The starting design was a nanobody modelled against dynein light chain roadblock from Euthyneura, where it lay along a short strand, the loops on either side and the beginning of a helix. Nothing was measured in the laboratory: both the structures and the effect of each edit were computed.

Target sequence: MSQQQVEEIMKRINSHKGVKALIIINKDGLLLKTNMEMNATTEQLIKNIHELSLAARRLIRDVDPHDDLMFLRTLSDKDEILISPDVNFTVIVIQEHSGDVSKVASDASWTS

Starting nanobody: EVQLVESGGGLVQAGGSLRLSCVASGITLEGTSLAWYRQPPGNERDWVATIKDEKTDYADSVKGRFTVSRDNAKNTLYLQMNSLEPEDTATYYCWDQKFAIWGQGTLVTVSS

The predicted pose of the binder on its target:
């Protein structure tokens, strides 16, 4: 994924109301890009989200080995975490509940 | 071409010290967030330390023993490692947040 592609994705997602953070990791969970401050808390958060996505993918495959995880959304009292896996990387967005999930997912597309 | 190159790894006895360097070419390290990670043999890559401007943060396992610093004139990131323990044995990588790039790694082996 090129630097320009990453910047365009970040611009689209950051334009949505309520977006707090953007994280891009590769298929192995290695950090590629984020707008979060990197510290102990952020590092643990990224690890935990990656582990969650792996568990969700395992669940889907256990139900049907020919299926695959397309999207995961978790909601807390304050925020939601949107996880959109792709072949080579995963886009993770943390936002307030009022965000339009379909618009955020569309802007995270790298097919343009 | 943007590149990060780590050096300074080697074999050292427990209790010893070592200083790692990460030299950047094609980019300026001033003004960016920089980090050190390490990957123990057969394990995942773990965060070690971050520096942005004058602000530093460290993983609990290395606090008080490791110091991250930068020399903008030499375009180089440093990791001073003191009181080394066998558990510090790993390949050490530097990471630049602005350009989202990793170095190739330098191996540190701590013998008891």

Residues were numbered sequentially along each chain, without an antibody numbering scheme. In the binder's CDR3, Gln97 hydrogen-bonded to the backbone of target Thr34 and Met36, Trp95 rested on target Leu31, and Ala100 on target Lys33. In CDR2, Thr50 met target Met38, Lys55 formed a salt bridge with target Glu37, and Asp57 reached target Asn39 and Ala40. The framework also took part, with Arg45 and Trp102 against target Leu30, and Tyr37 and Trp47 against target Glu43. This design was the first baseline, the running best on which each step was made and against which it was judged.

The first step was F99I in CDR3, where Phe99 only grazed target Gln3. Predicted affinity was essentially unchanged, and the baseline stayed. Ile99 brushed target Gln3, Leu32 and Lys33, while binder Lys55 lost its salt bridge and binder Asp57 its packing against target Asn39. Neither side chain at position 99 engaged the target firmly, which may explain the indifference.

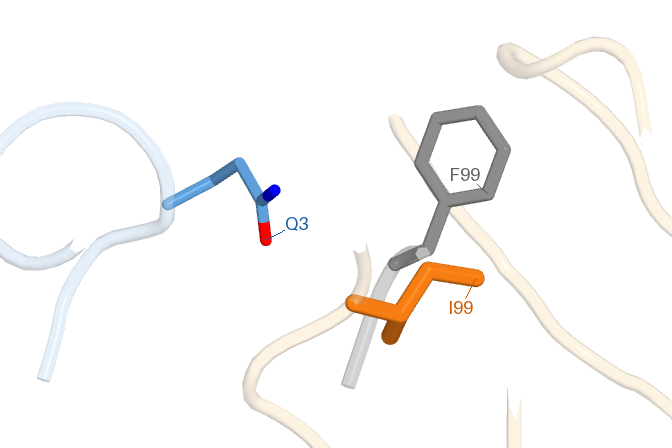
F99I beside target Gln3, with the old side chain in gray, the new one in orange and the target in blue. Only one of the repeated predictions is pictured each time, with dashes for its possible hydrogen bonds; the text follows the consensus of the predictions, so the two can differ.

Step 2 made the edit L34T in CDR1, at a leucine with no consistent target contact. Predicted affinity was higher, and the variant became the baseline. Thr34 of the binder had no consistent contact either, so the contacts did not explain the gain. An indirect effect on the nanobody's own structure was possible.

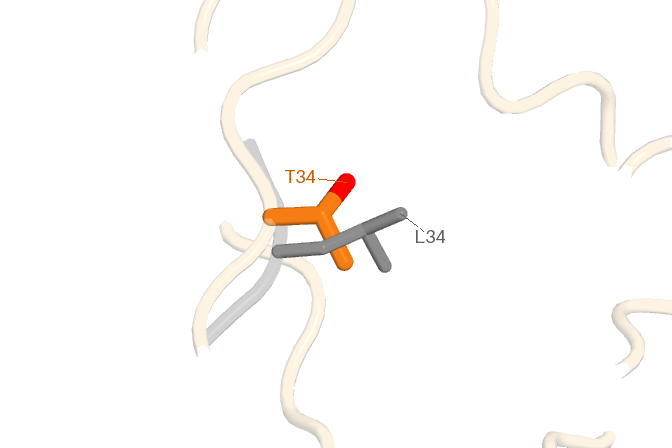
L34T, with no target residue near enough to be drawn.

Step 3 combined T50S, D57L and A100S. Thr50 had lain against target Met38 and hydrogen-bonded to its backbone, Asp57 by now only skimmed target Asn39 and Ala40, and Ala100 rested on target Lys33. The combination had higher predicted affinity, and all three edits were carried forward. Ser50 preserved the threonine's contacts, Leu57 settled against target Glu37, and Ser100 added a hydrogen bond to target Lys33. Binder Trp47 gained packing with target Met38 and a backbone hydrogen bond to target Glu43, although that glutamate lost its bond to binder Tyr37 and came near the like charge of binder Asp46. The new packing and bonds may have outweighed these costs, but this step could not apportion the credit.

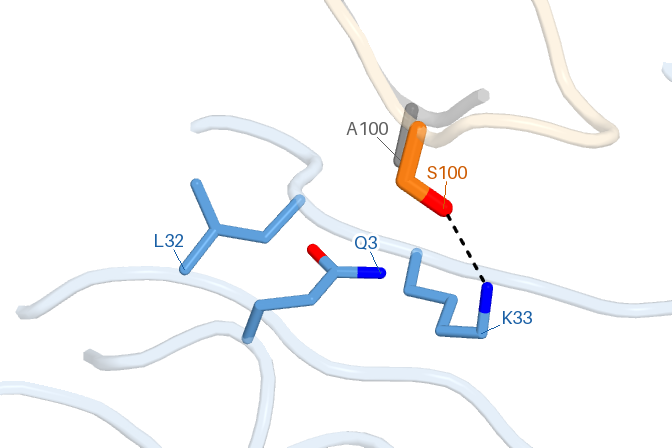
A100S with target Gln3, Leu32 and Lys33.

In step 4, L57R, Q97N and S100K replaced the leucine on target Glu37, the glutamine bonded to the backbone of target Thr34 and Met36, and the serine on target Lys33. Predicted affinity was far lower, and the edits were dropped. The variant could not be placed reliably on the target. A shorter amide might have fallen short of the backbone, and a lysine might have been repelled by target Lys33, but the effects were not separable.

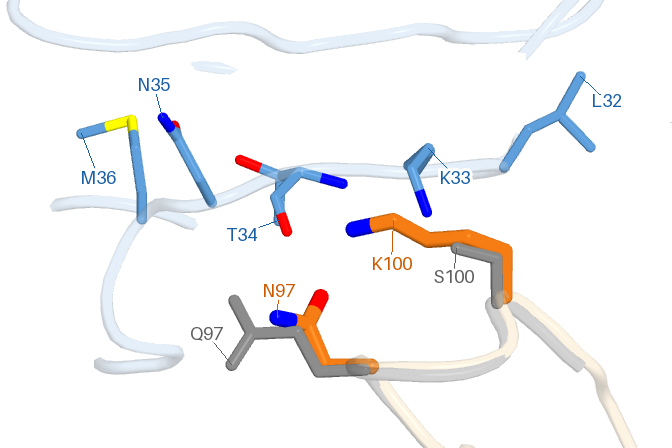
Q97N and S100K, overlaid on the baseline's pose, with target Leu32 through Met36.

Step 5, L57D, returned the original aspartate to the position where leucine lay against target Glu37. The reversal gave lower predicted affinity, so Leu57 was kept. Asp57 contacted target Asn39 and hydrogen-bonded to the backbone of target Ala40, and other contacts appeared elsewhere, but binder Trp47 lost those it had gained in step 3. This isolated a benefit of the leucine, which plausibly covered the methylene groups of target Glu37 without bringing another negative charge near it.

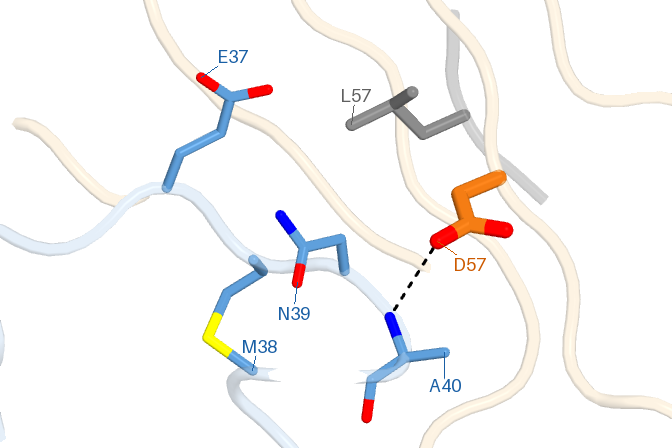
L57D with target Glu37, Met38, Asn39 and Ala40.

Step 6 tested E54D, shortening a CDR2 glutamate that had no persistent contact with the target. There was no appreciable change in predicted affinity, and the baseline stood. Asp54 likewise found no partner, as seemed reasonable for an edit that conserved charge outside the interface.

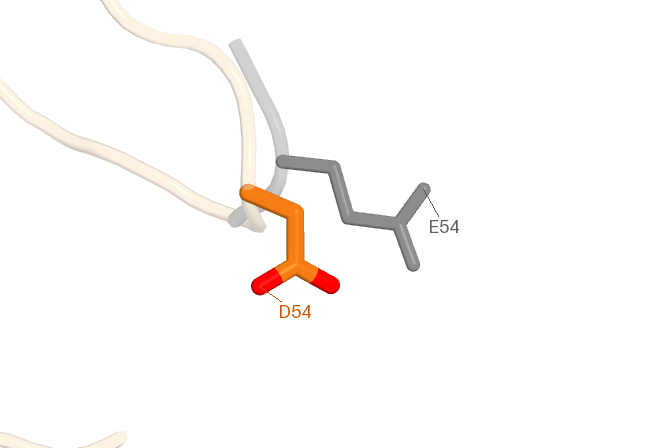
E54D, with no target residue within drawing distance.

Step 7 was S100V, at the serine that lay against target Lys33 and hydrogen-bonded to it. With valine, predicted affinity was much lower, and serine was retained. No dependable arrangement of the complex emerged. Valine lacked the hydroxyl, but so had the starting alanine, which suggested that its branched bulk was also a problem against the target strand.

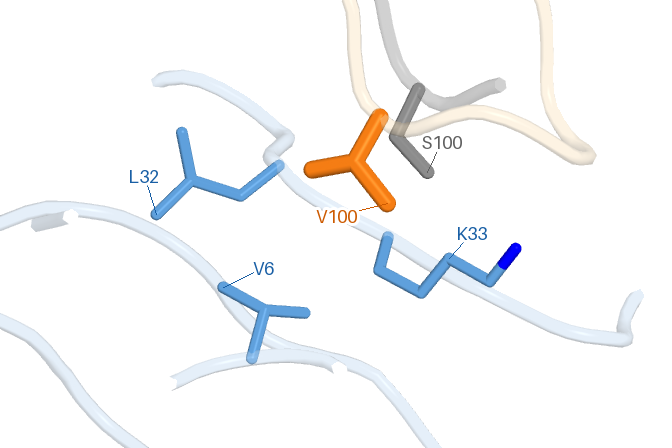
S100V with target Val6, Leu32 and Lys33.

In step 8, K55I put isoleucine in place of the CDR2 lysine paired with target Glu37. Predicted affinity fell far below the baseline's, and the edit was discarded. The binder's position became uncertain. A short, uncharged side chain could not form the salt bridge, a likely contributor, although that bridge had also vanished in step 1 without an evident penalty.

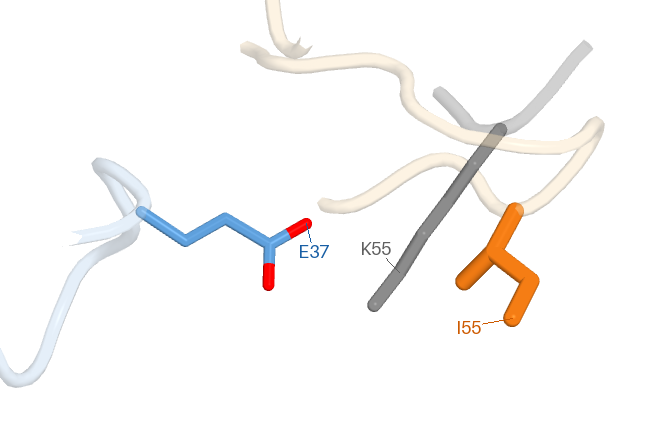
K55I with target Glu37.

Step 9 brought together S50R, Q97Y and S100K, at residues that had bonded to the backbone of target Met38, the backbone of target Thr34 and Met36, and target Lys33, respectively. The result was a much lower predicted affinity, leaving the baseline in place. The modelled complex was too uncertain for contacts to be read. All three edits added bulk, so crowding was plausible, though no single one could be blamed.

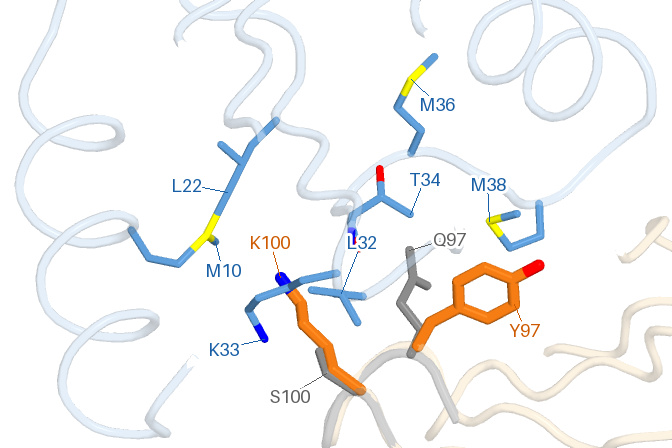
Q97Y and S100K, superimposed on the baseline's pose, with target residues including Lys33, Thr34, Met36 and Met38.

Step 10 applied Q97Y alone, exchanging the amide that bonded to the backbone of target Thr34 and Met36 for a phenol ring. This was enough to make predicted affinity far lower, and Gln97 stayed. Again there was no trustworthy placement. A slender amide, able both to donate and to accept hydrogen bonds, probably matched this stretch of backbone in a way that a rigid ring could not.

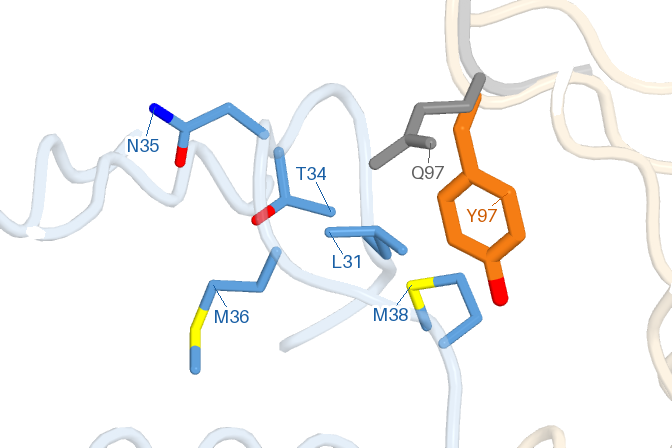
Q97Y, set onto the baseline's pose, with target Leu31, Thr34, Asn35, Met36 and Met38.

Step 11 made the edit K55R at the lysine salt-bridged to target Glu37. Predicted affinity came out lower, so the lysine remained. Arg55 still formed the bridge, and the contacts therefore did not account for the loss. Together with the larger drop for isoleucine, this suggested that positive charge helped here and that lysine's shape delivered it better.

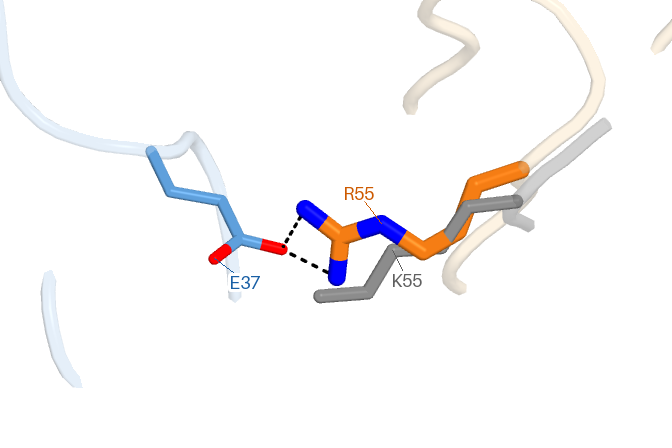
K55R with target Glu37.

In step 12, S33A removed the hydroxyl from a CDR1 serine that had no regular target contact. The variant was higher in predicted affinity and became the baseline. Ala33 lightly touched target Met38, and binder Gln97 now lay against that methionine too. A small nonpolar side chain may have given the methionine a more hydrophobic setting and let its neighbours close around it.

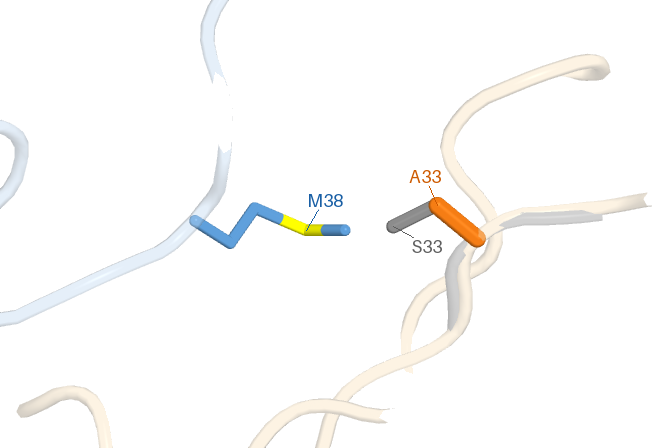
S33A with target Met38.

Step 13 altered CDR3 with Q97F, F99S and S100E. Gln97 had engaged target Thr34, Met36 and Met38, Phe99 had brushed target Gln3, and Ser100 had bonded to target Lys33. Predicted affinity was sharply lower, and none of the edits was kept. The binder had no well-defined position, so nothing showed that Glu100 paired with target Lys33. Losing the amide at 97 and enlarging residue 100 were both credible causes, given the earlier single edits.

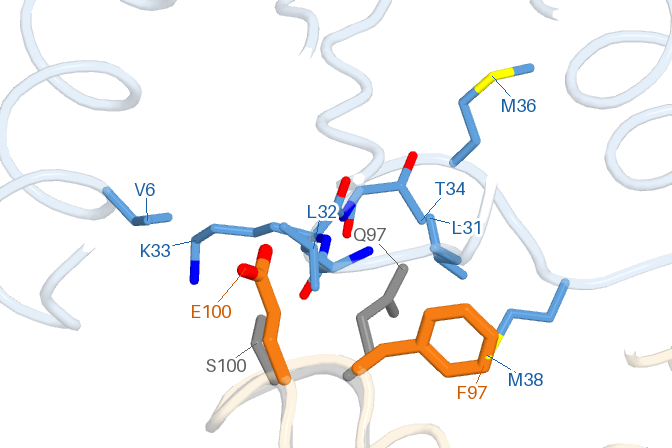
Q97F and S100E, overlaid on the baseline's pose, with target residues including Lys33, Thr34, Met36 and Met38.

Step 14, S100T, added a methyl group to the serine bonded to target Lys33. Even this small addition left predicted affinity far lower, and it was rejected. Thr100 kept the hydrogen bond and lay against target Leu32 and Lys33. The backbone of binder Lys98 also bonded to target Lys33, while binder Ala35 lost its contact with target Met38. These changes hardly explained so large a drop, but the parallel with valine suggested that extra bulk disturbed how the binder sat.

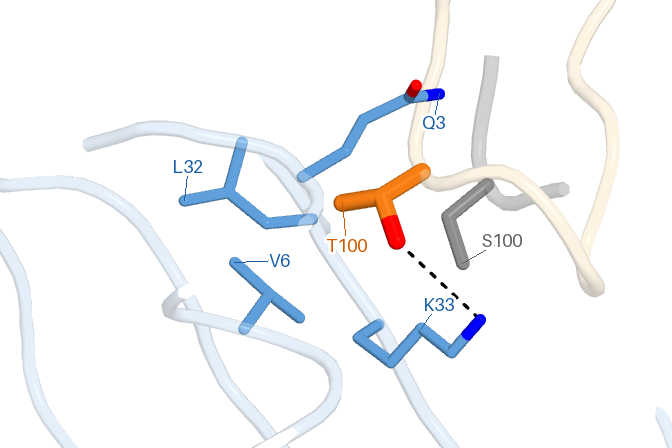
S100T with target Gln3, Val6, Leu32 and Lys33.

Step 15 placed a long, positive side chain at the same serine on target Lys33, through S100R. A far lower predicted affinity followed, and the baseline was unchanged. The complex could not be modelled with confidence. Size was the likely difficulty, perhaps compounded by repulsion from the target lysine.

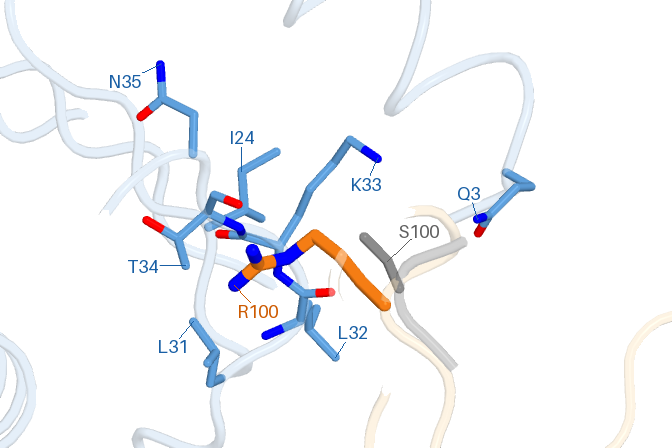
S100R, superimposed on the baseline's pose, with target Gln3, Ile24 and Leu31 through Asn35.

Step 16 combined S50D, L57F and S100R, at residues that had contacted target Met38, Glu37 and Lys33, respectively. Predicted affinity was again much lower, and the set was dropped. No reliable binding geometry was found. Because S100R had done the same alone, the step revealed little about Asp50 or Phe57 in the binder.

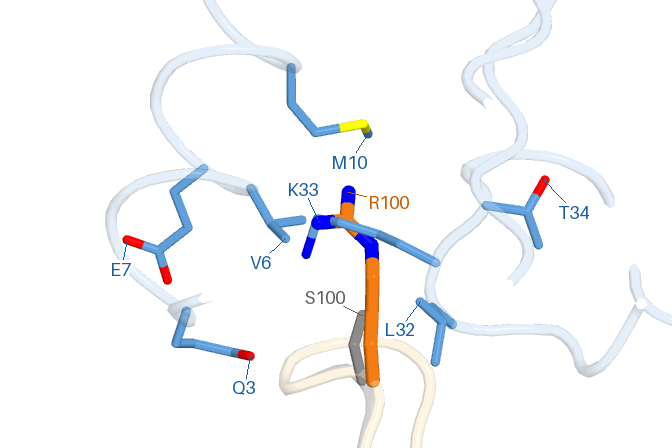
S100R, set onto the baseline's pose, with target residues including Gln3, Glu7, Leu32 and Lys33.

In step 17, L57H introduced a polar ring where leucine rested on target Glu37. Histidine gave lower predicted affinity and was not adopted. His57 hydrogen-bonded to target Glu37 and met target Asn39, and binder Tyr37 regained its bond to target Glu43, but binder Ala35 and Trp47 both lost their packing with target Met38. As with aspartate, new polar contacts apparently failed to make up for looser packing around the methionine.

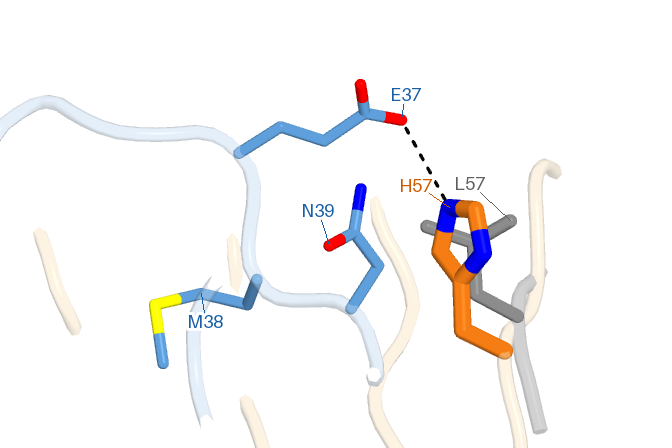
L57H with target Glu37, Met38 and Asn39.

Step 18 was S100W, which put an indole ring in place of the serine bonded to target Lys33. Predicted affinity proved far lower, and serine stayed. Trp100 spread across target Gln3, Val6, Glu7, Leu32 and Lys33 but lacked the hydrogen bond. The wider contact probably came at the expense of the close fit that a small residue allowed.

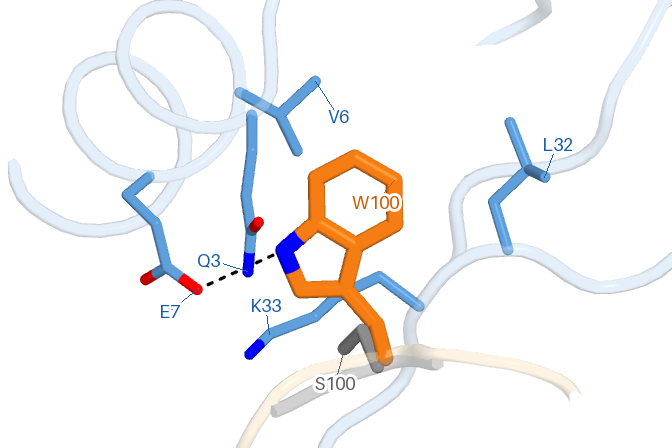
S100W with target Gln3, Val6, Glu7, Leu32 and Lys33.

The best design was the baseline established in step 12, carrying S33A, L34T, T50S, D57L and A100S. Its predicted affinity was far higher than that of the starting design, and its interface was modelled with moderate confidence.

Final nanobody: EVQLVESGGGLVQAGGSLRLSCVASGITLEGTATAWYRQPPGNERDWVASIKDEKTLYADSVKGRFTVSRDNAKNTLYLQMNSLEPEDTATYYCWDQKFSIWGQGTLVTVSS

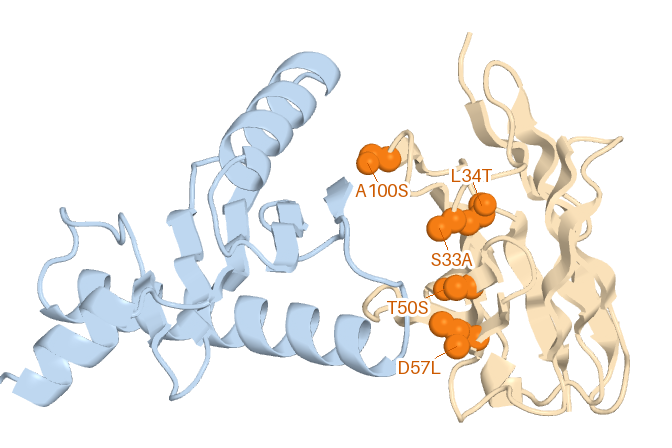
The whole final complex, with the target in pale blue, the binder in pale orange and the side chains that differ from the start as orange spheres.

Overall, the predictions favored a binder that surrounded target Met38 and hydrogen-bonded to the nearby backbone. Binder Ala35, Trp47, Ser50, Trp95 and Gln97 enclosed the methionine, with alanine preferred to serine at neighbouring position 33, and the amide of Gln97 bonded to target Thr34 and Met36. Target Glu37 was best served by lysine at binder position 55 and nonpolar leucine at 57, and target Lys33 by a very small residue at 100, although serine was never compared with alanine in isolation. Threonine was favored over leucine at binder position 34 for no visible reason. Framework contacts, from Arg45 and Trp102 to target Leu30 and from Glu44 and Asp46 to target Lys47, rounded out the interface, but those residues were never edited. The predictions disfavored every tested residue larger than serine at binder position 100, an aromatic ring at 97, isoleucine or, less severely, arginine at 55, and aspartate or histidine at 57, even where the replacement made additional contacts.